# Reviewing mutations in a minibinder against CheR

The target is the chemotaxis protein methyltransferase CheR from the PVC group, possibly a single domain of it.

Target sequence: MDREQSGDTVTKAQESPSPSGHRLLVVDDNQDAADSLAMLLRLHGHEVRVAHSGQAALEATKAFNPGLIFLDIGMPGMDGFEVARRVRKTPGLEDVVLAALTGWGQQVDRRRTAEAGFDHHLVKPPDPKVVEGLRAGLKRREGQ

Starting binder: MSPPDFLRRMRGLDPDDLDEYFAFAEYFRRALARLPDPRERRRRLREFFRHQARFLREYLRRRQ

Structure prediction before any mutation:
Amino acid sequence: MDREQSGDTVTKAQESPSPSGHRLLVVDDNQDAADSLAMLLRLHGHEVRVAHSGQAALEATKAFNPGLIFLDIGMPGMDGFEVARRVRKTPGLEDVVLAALTGWGQQVDRRRTAEAGFDHHLVKPPDPKVVEGLRAGLKRREGQ
Amino acid sequence: MSPPDFLRRMRGLDPDDLDEYFAFAEYFRRALARLPDPRERRRRLREFFRHQARFLREYLRRRQ
């Protein structure tokens, strides 16, 4: 049904709210990997937080409400698959974009990442063009 | 350029030239993909992140 223009004179709303999709979380137990990706994202104007464990990632996700999480799946303890499953089971976080990060030499079953709720799968270090494409998708998803 | 050659050049990069840095990071990604040994790829990747973090910290510090 494409009748969204009949009666939507309120489109004069000036769309002032900052898009929440610019809040990004980077999760990696390797501090250099997490910090460097966060610095690159901040250079592009994003608000970025870093977590170094799965538990810290869950707490940061609730406190920060990011639109996109870059999530290393090979972390010790609570791995990225478990983090993804818990995020997907949390009411209000259904639309968070989850990008799995893997190192070279790790074999990751794409079916397993999809079942855990990942939207994307990137090999470290991520290609800046791919990262920018994910950011652009966030804007479109949030209606901005 | 092989990963060891990239890391050596990375240490010599102009700390104010982010475009030069991204060009070499792209070479590193391509070179890493051609290494057949997963243990060597993992080791080189950790070295890359160490150097990347140091480079970006210096870049940001100089812009303060």

All structures and binding outcomes here are computational predictions, and none was measured in an experiment.

## 1. R29L

R29, on the binder's second helix, rested against the target's P125. With leucine there, the mutant was expected to be a much weaker binder than the starting design, which remained the baseline. No reliable bound arrangement emerged. Leucine is hydrophobic enough to suit a proline ring, so arginine's reach or polar tip may have been what mattered.

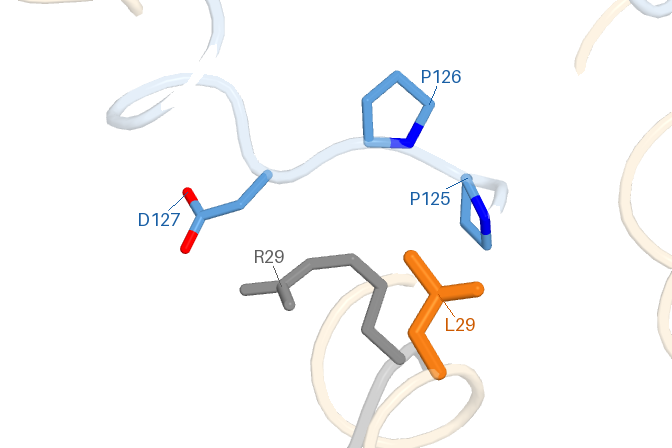
R29L overlaid on the baseline complex near P125, P126 and D127, with the old side chain gray, the new one orange and target residues blue. These views use one predicted model apiece and draw its polar contacts as dashes; only those that persist from model to model count as bonds in the text.

## 2. R46W

R46, on the third helix, only grazed the target's N30. The tryptophan mutant came out far behind in the prediction and could not be placed on the target with confidence. So light a contact hardly explains the loss, though a bulky ring may fit poorly beside this polar loop.

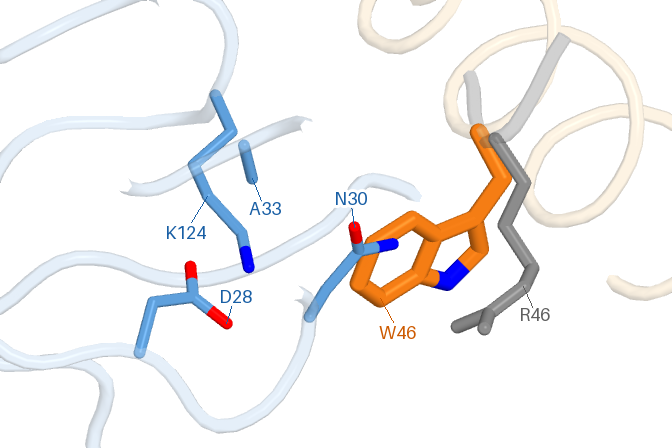
R46W overlaid on the baseline complex near target D28, N30, A33 and K124.

## 3. L60I

Near the end of the third helix, L60 lay against the target's M39 and L43. Isoleucine came out ahead in the prediction, and this mutant became the baseline. I60 kept the same partners, while binder L56 lost touch with target L40. The contacts do not explain the gain, but isoleucine's earlier branch point may fit this hydrophobic patch more closely.

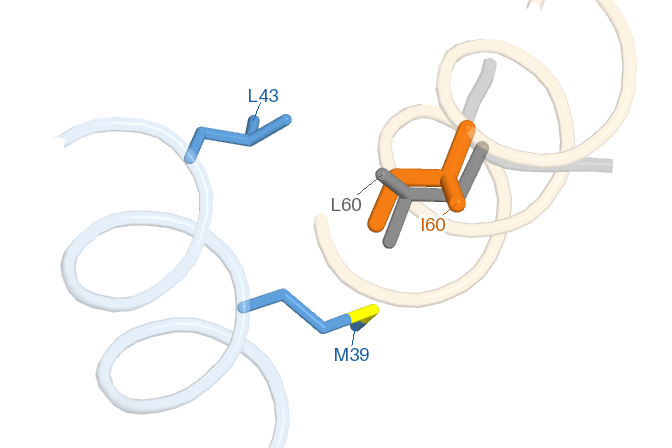
L60I beside target M39 and L43.

## 4. R29L

In the I60 baseline, R29 touched the target's W104 and hydrogen-bonded to the backbone of P125. Leucine was again expected to make a far weaker binder. The model found no dependable way to dock it, plausibly because leucine has no side-chain donor for that bond.

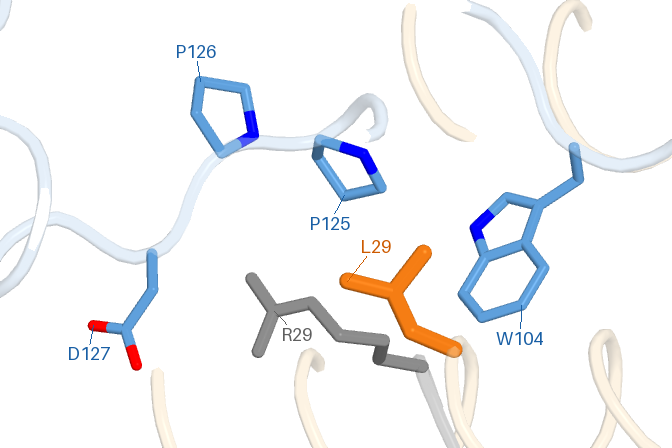
R29L overlaid on the baseline complex near target W104, P125, P126 and D127.

## 5. F49W

F49, midway along the third helix, sat among the target's D32, A33, K124 and P125. Enlarging it to tryptophan put the mutant well behind in the prediction. W49 retained those neighbors, reached target S36 and formed a hydrogen bond to it involving the backbone. The added contact did not translate into a gain, perhaps because the larger ring disturbed a close fit.

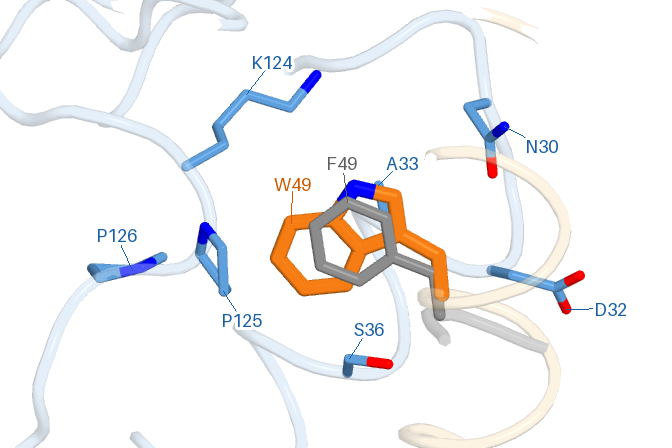
W49 replacing F49 among target N30, D32, A33, S36, K124, P125 and P126.

## 6. F49Q

The same phenylalanine, which spanned the target's D32/A33 helix and K124/P125 loop, became glutamine. A much weaker binder was expected. Q49 stayed against D32 and A33 and hydrogen-bonded to target N30, while binder R50 settled against D32. However, Q49 no longer reached K124 or P125, suggesting that a polar bond could not replace the ring's packing across both surfaces.

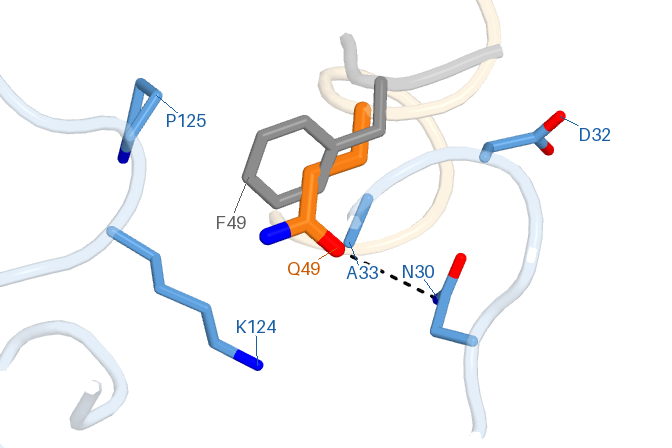
F49Q with target N30, D32, A33, K124 and P125.

## 7. L18Y and L32V

Both positions lie on the second helix, where L18 brushed the target's L43 and L32 leaned on W104. The double mutant came out far behind in the prediction.

Y18 reached target L40 and P128, and V32 stayed on W104. Binder F28 and F48 also met W104, and L56 regained L40, but binder A33 left W104 and L45 left P125. This reshuffling may reflect a less favorable seating of the helices, though neither mutation can be blamed individually.

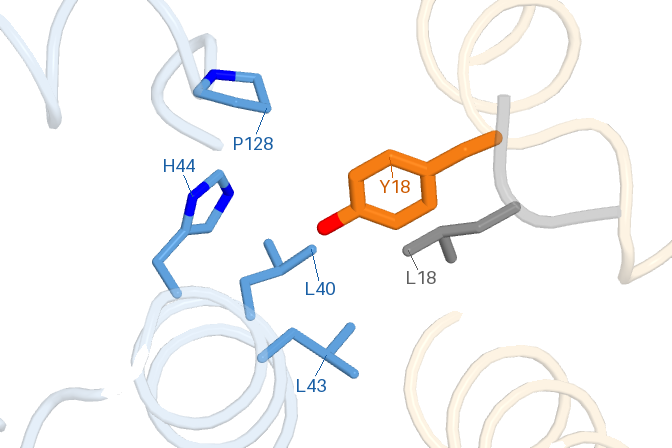
L18Y near target L40, L43, H44 and P128.

## 8. R57K

R57, on the third helix, formed a salt bridge with the target's D35 and lay along M39. The lysine mutant was expected to be a weaker binder. K57 kept the M39 contact and binder L56 regained target L40, but the salt bridge disappeared. Positive charge alone seemed insufficient, probably because arginine's longer side chain and broad guanidinium group engage the carboxylate more readily.

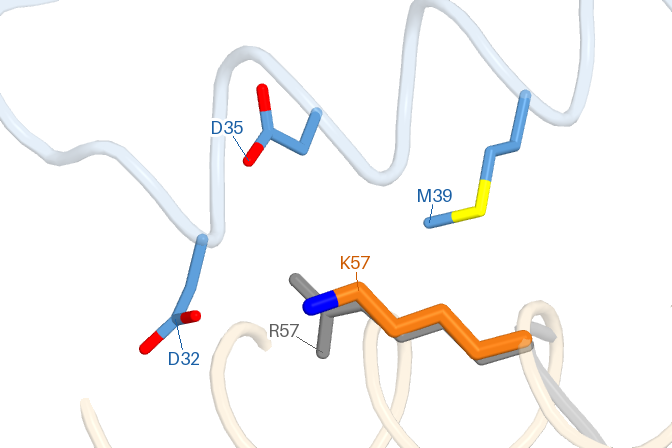
R57K beside target D32, D35 and M39.

## 9. A33Q

The binder's A33, on the second helix, touched the target's W104. With glutamine, the mutant came out behind in the prediction. Q33 still met W104 and gained no hydrogen bond to the target. The contacts leave the decline unexplained, although a larger polar group may be awkward against the indole ring.

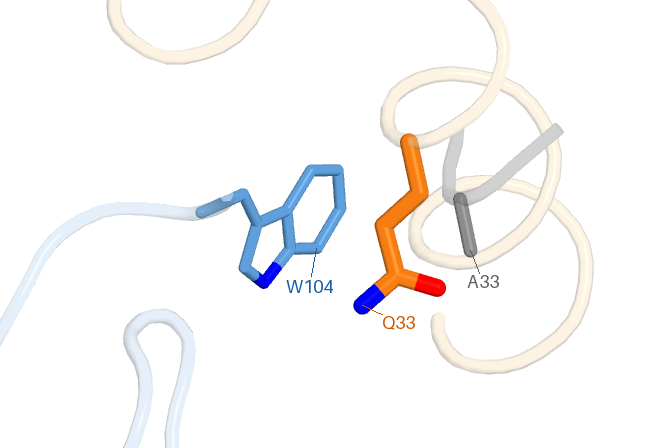
Binder A33Q next to target W104.

## 10. A25Q and F49D

A25, on the second helix, had no consistent target contact, whereas F49 nestled among target D32, A33, K124 and P125. Together the mutations were expected to give a far weaker binder, and no credible complex was found. Aspartate removed the ring and introduced a negative charge near D32. Given the other F49 mutants, it was the likelier cause, but the pairing left A25Q's effect unknown.

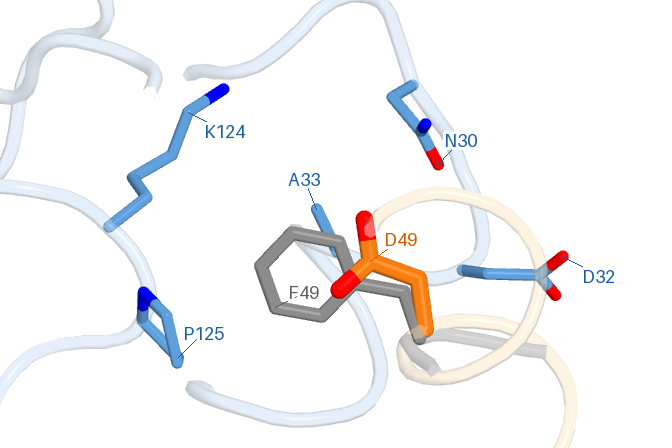
F49D overlaid on the baseline complex near target N30, D32, A33, K124 and P125.

## 11. L32W and R46Y

Binder L32 rested on the target's W104, and R46 skimmed N30. Making both aromatic left the mutant far behind in the prediction. W32 and Y46 kept those respective contacts, while binder L45 lost target P125. The extra bulk found no new partners and may have unsettled nearby packing. Either mutation could have been responsible.

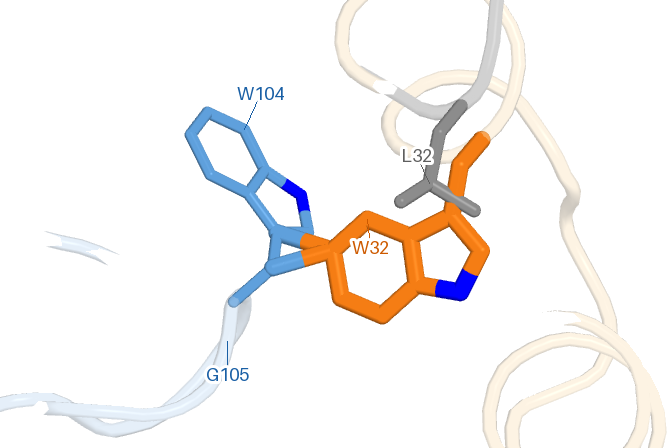
L32W near target W104 and G105.

## 12. R44L and Q52K

On the third helix, R44 had no lasting target contact and Q52 lay against the target's S36. This mutant was expected to be a much weaker binder, and its position on the target was unresolved. Lysine may have put a charge where a neutral amide fitted better, but an effect of R44L on the binder's own structure could not be excluded.

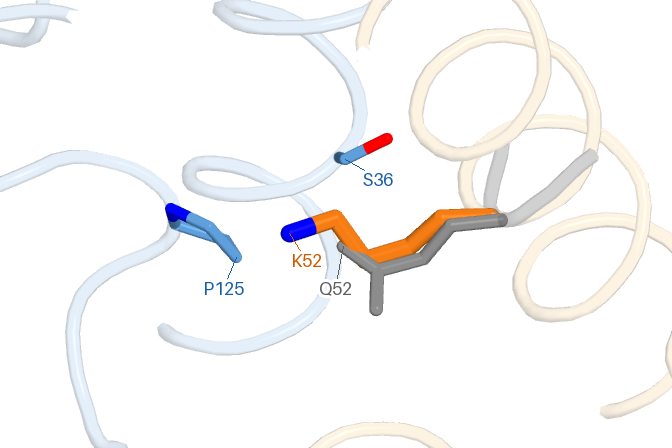
Q52K overlaid on the baseline complex near target S36 and P125.

## 13. L56A

L56 extended from the third helix onto the target's S36 and M39. Trimming it to alanine sent the mutant far behind in the prediction, with no well-defined binding mode. A methyl group probably left a gap against the target helix where leucine had supplied hydrophobic packing.

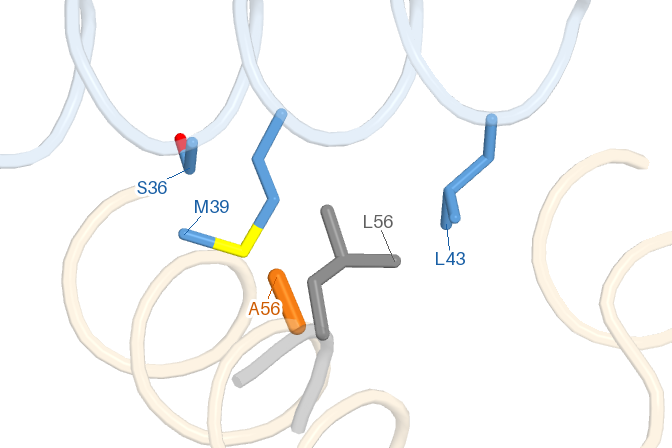
L56A near target S36, M39 and L43.

## 14. L45M and Y59L

Toward opposite ends of the third helix, L45 touched the target's P125 and Y59 covered L43. A much weaker binder was expected from this pair.

M45 reached target W104 and K124 as well as P125, but L59 scarcely met L43. Binder R29 and R57 gained salt bridges to target D127 and D32, respectively, and L56 regained L40. Losing tyrosine's broad cover of L43 may have outweighed these additions, although neither mutation was tested alone.

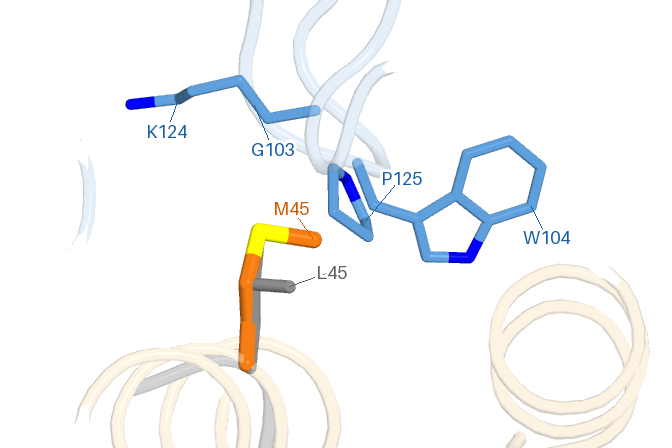
L45M among target G103, W104, K124 and P125.

## 15. R29A

Alanine replaced R29, which had touched the target's W104 and bonded to the P125 backbone. The mutant came out a long way behind in the prediction and lacked a convincing docked structure. Like leucine, alanine offers neither arginine's length nor its hydrogen-bond donors, supporting the inference that this site needed one or both.

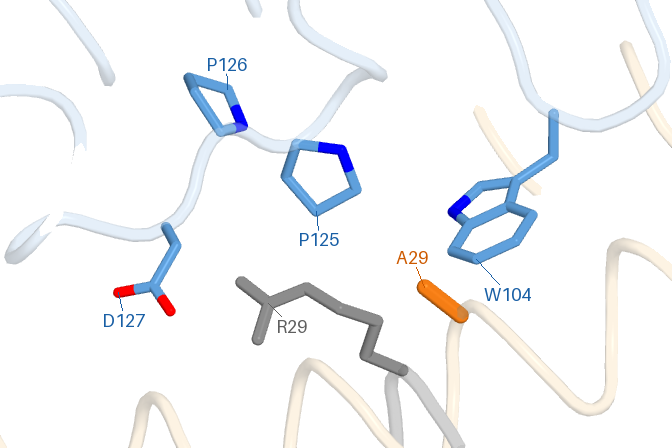
R29A near target W104, P125, P126 and D127.

## 16. R50L and R57L

Binder R50 lightly touched the target's D32, while R57 paired with D35 and lay on M39. With leucine at both positions, the mutant was expected to be a far weaker binder. No trustworthy complex was obtained. Removing positive charge opposite these aspartates was a plausible cause, consistent with the lost salt bridge in R57K, but the mutations' shares could not be separated.

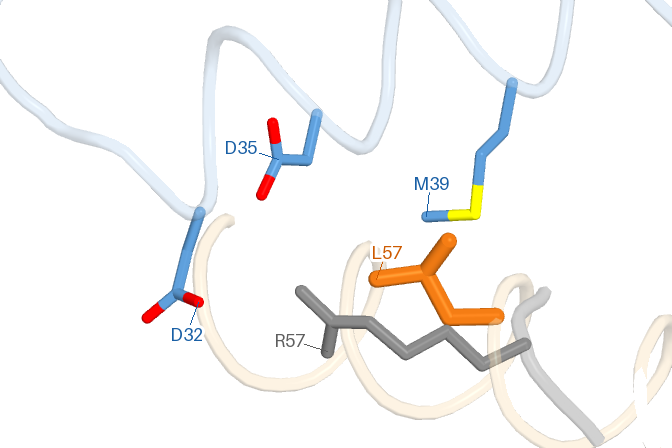
R57L overlaid on the baseline complex near target D32, D35 and M39.

## 17. L56V and R57I

L56 contacted the target's S36 and M39, and its neighbor R57 engaged D35 and M39. This double mutant fell far behind in the prediction, and its placement remained uncertain. Valine shortens the hydrophobic side chain and isoleucine cannot form a salt bridge, echoing L56A and R57K. Adjacent beta-branched residues may also have destabilized the helix.

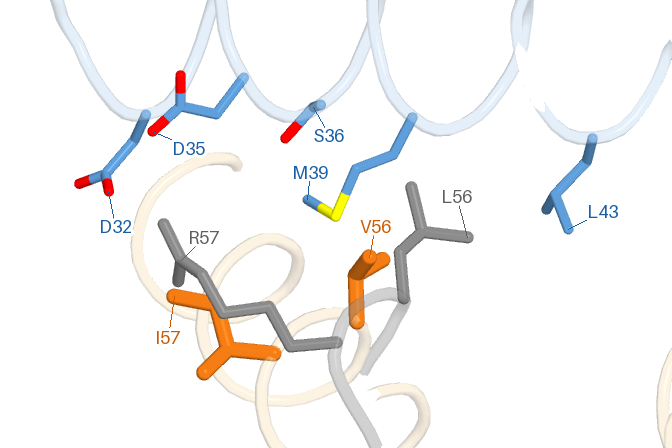
L56V and R57I overlaid on the baseline complex near target D32, D35, S36, M39 and L43.

## 18. A25Q and L35V

Neither A25, on the second helix, nor L35, in the binder's following loop, made a persistent target contact. The mutant was expected to be a stronger binder, and both mutations joined I60 in the baseline.

Q25 lay against the target's P125 and hydrogen-bonded to the backbone of P126. V35 still made no regular target contact, and binder L45 lost P125. Glutamine's reach to the loop offered a plausible explanation, but an indirect contribution from V35 remained possible. The result also reinforced the suspicion that F49D had caused the loss in mutant 10.

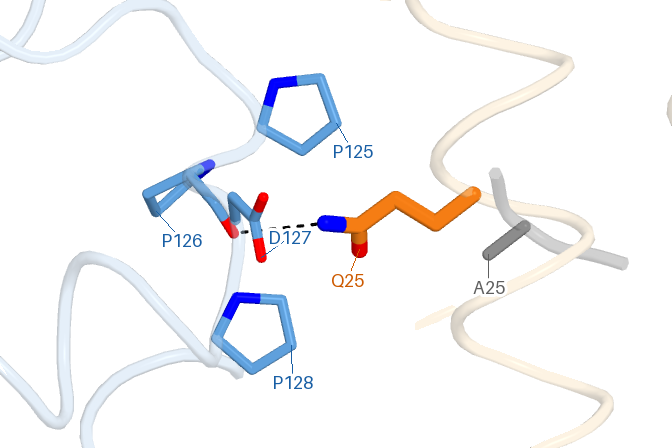
A25Q beside target P125, P126, D127 and P128.

## What the predictions favor on this target

The best design was mutant 18, carrying A25Q, L35V and L60I. It came out far ahead of the starting design in the prediction, with a confidently modelled interface.

Final binder: MSPPDFLRRMRGLDPDDLDEYFAFQEYFRRALARVPDPRERRRRLREFFRHQARFLREYIRRRQ

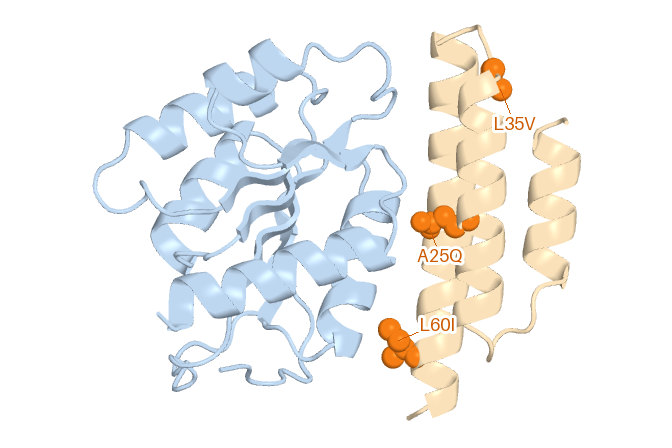
The final complex, with the target pale blue, the binder pale orange and the side chains changed from the start as orange spheres.

Along the target helix from D32 to L43, the predictions favored close packing backed by a salt bridge. Binder F49 linked this helix to K124 and P125, and phenylalanine was preferred to both larger and polar replacements. Position 56 appeared to need leucine's bulk against S36, M39 and L40, while isoleucine at 60 suited M39 and L43. Arginine at 57 reached D35 where lysine did not. Q52 against S36 and Y59 against L43 also seemed worth retaining, though they were changed only in pairs.

At the target's P125/P126 loop, the predictions favored long side chains able to hydrogen-bond to the backbone: R29 and, with less certainty, Q25. Binder F28 and F48 added aromatic packing on P125, F22 covered L40 and P128, and R41 met W104. Binder E26 remained near the like-charged D127, but no replacement was tried.

The predictions argued against nonpolar replacements for R29, shrinking L56, giving up R57, placing glutamine at binder position 33 or putting bulky aromatics at 46. Extra contacts did not by themselves improve predicted binding, particularly when established packing or a salt bridge was lost.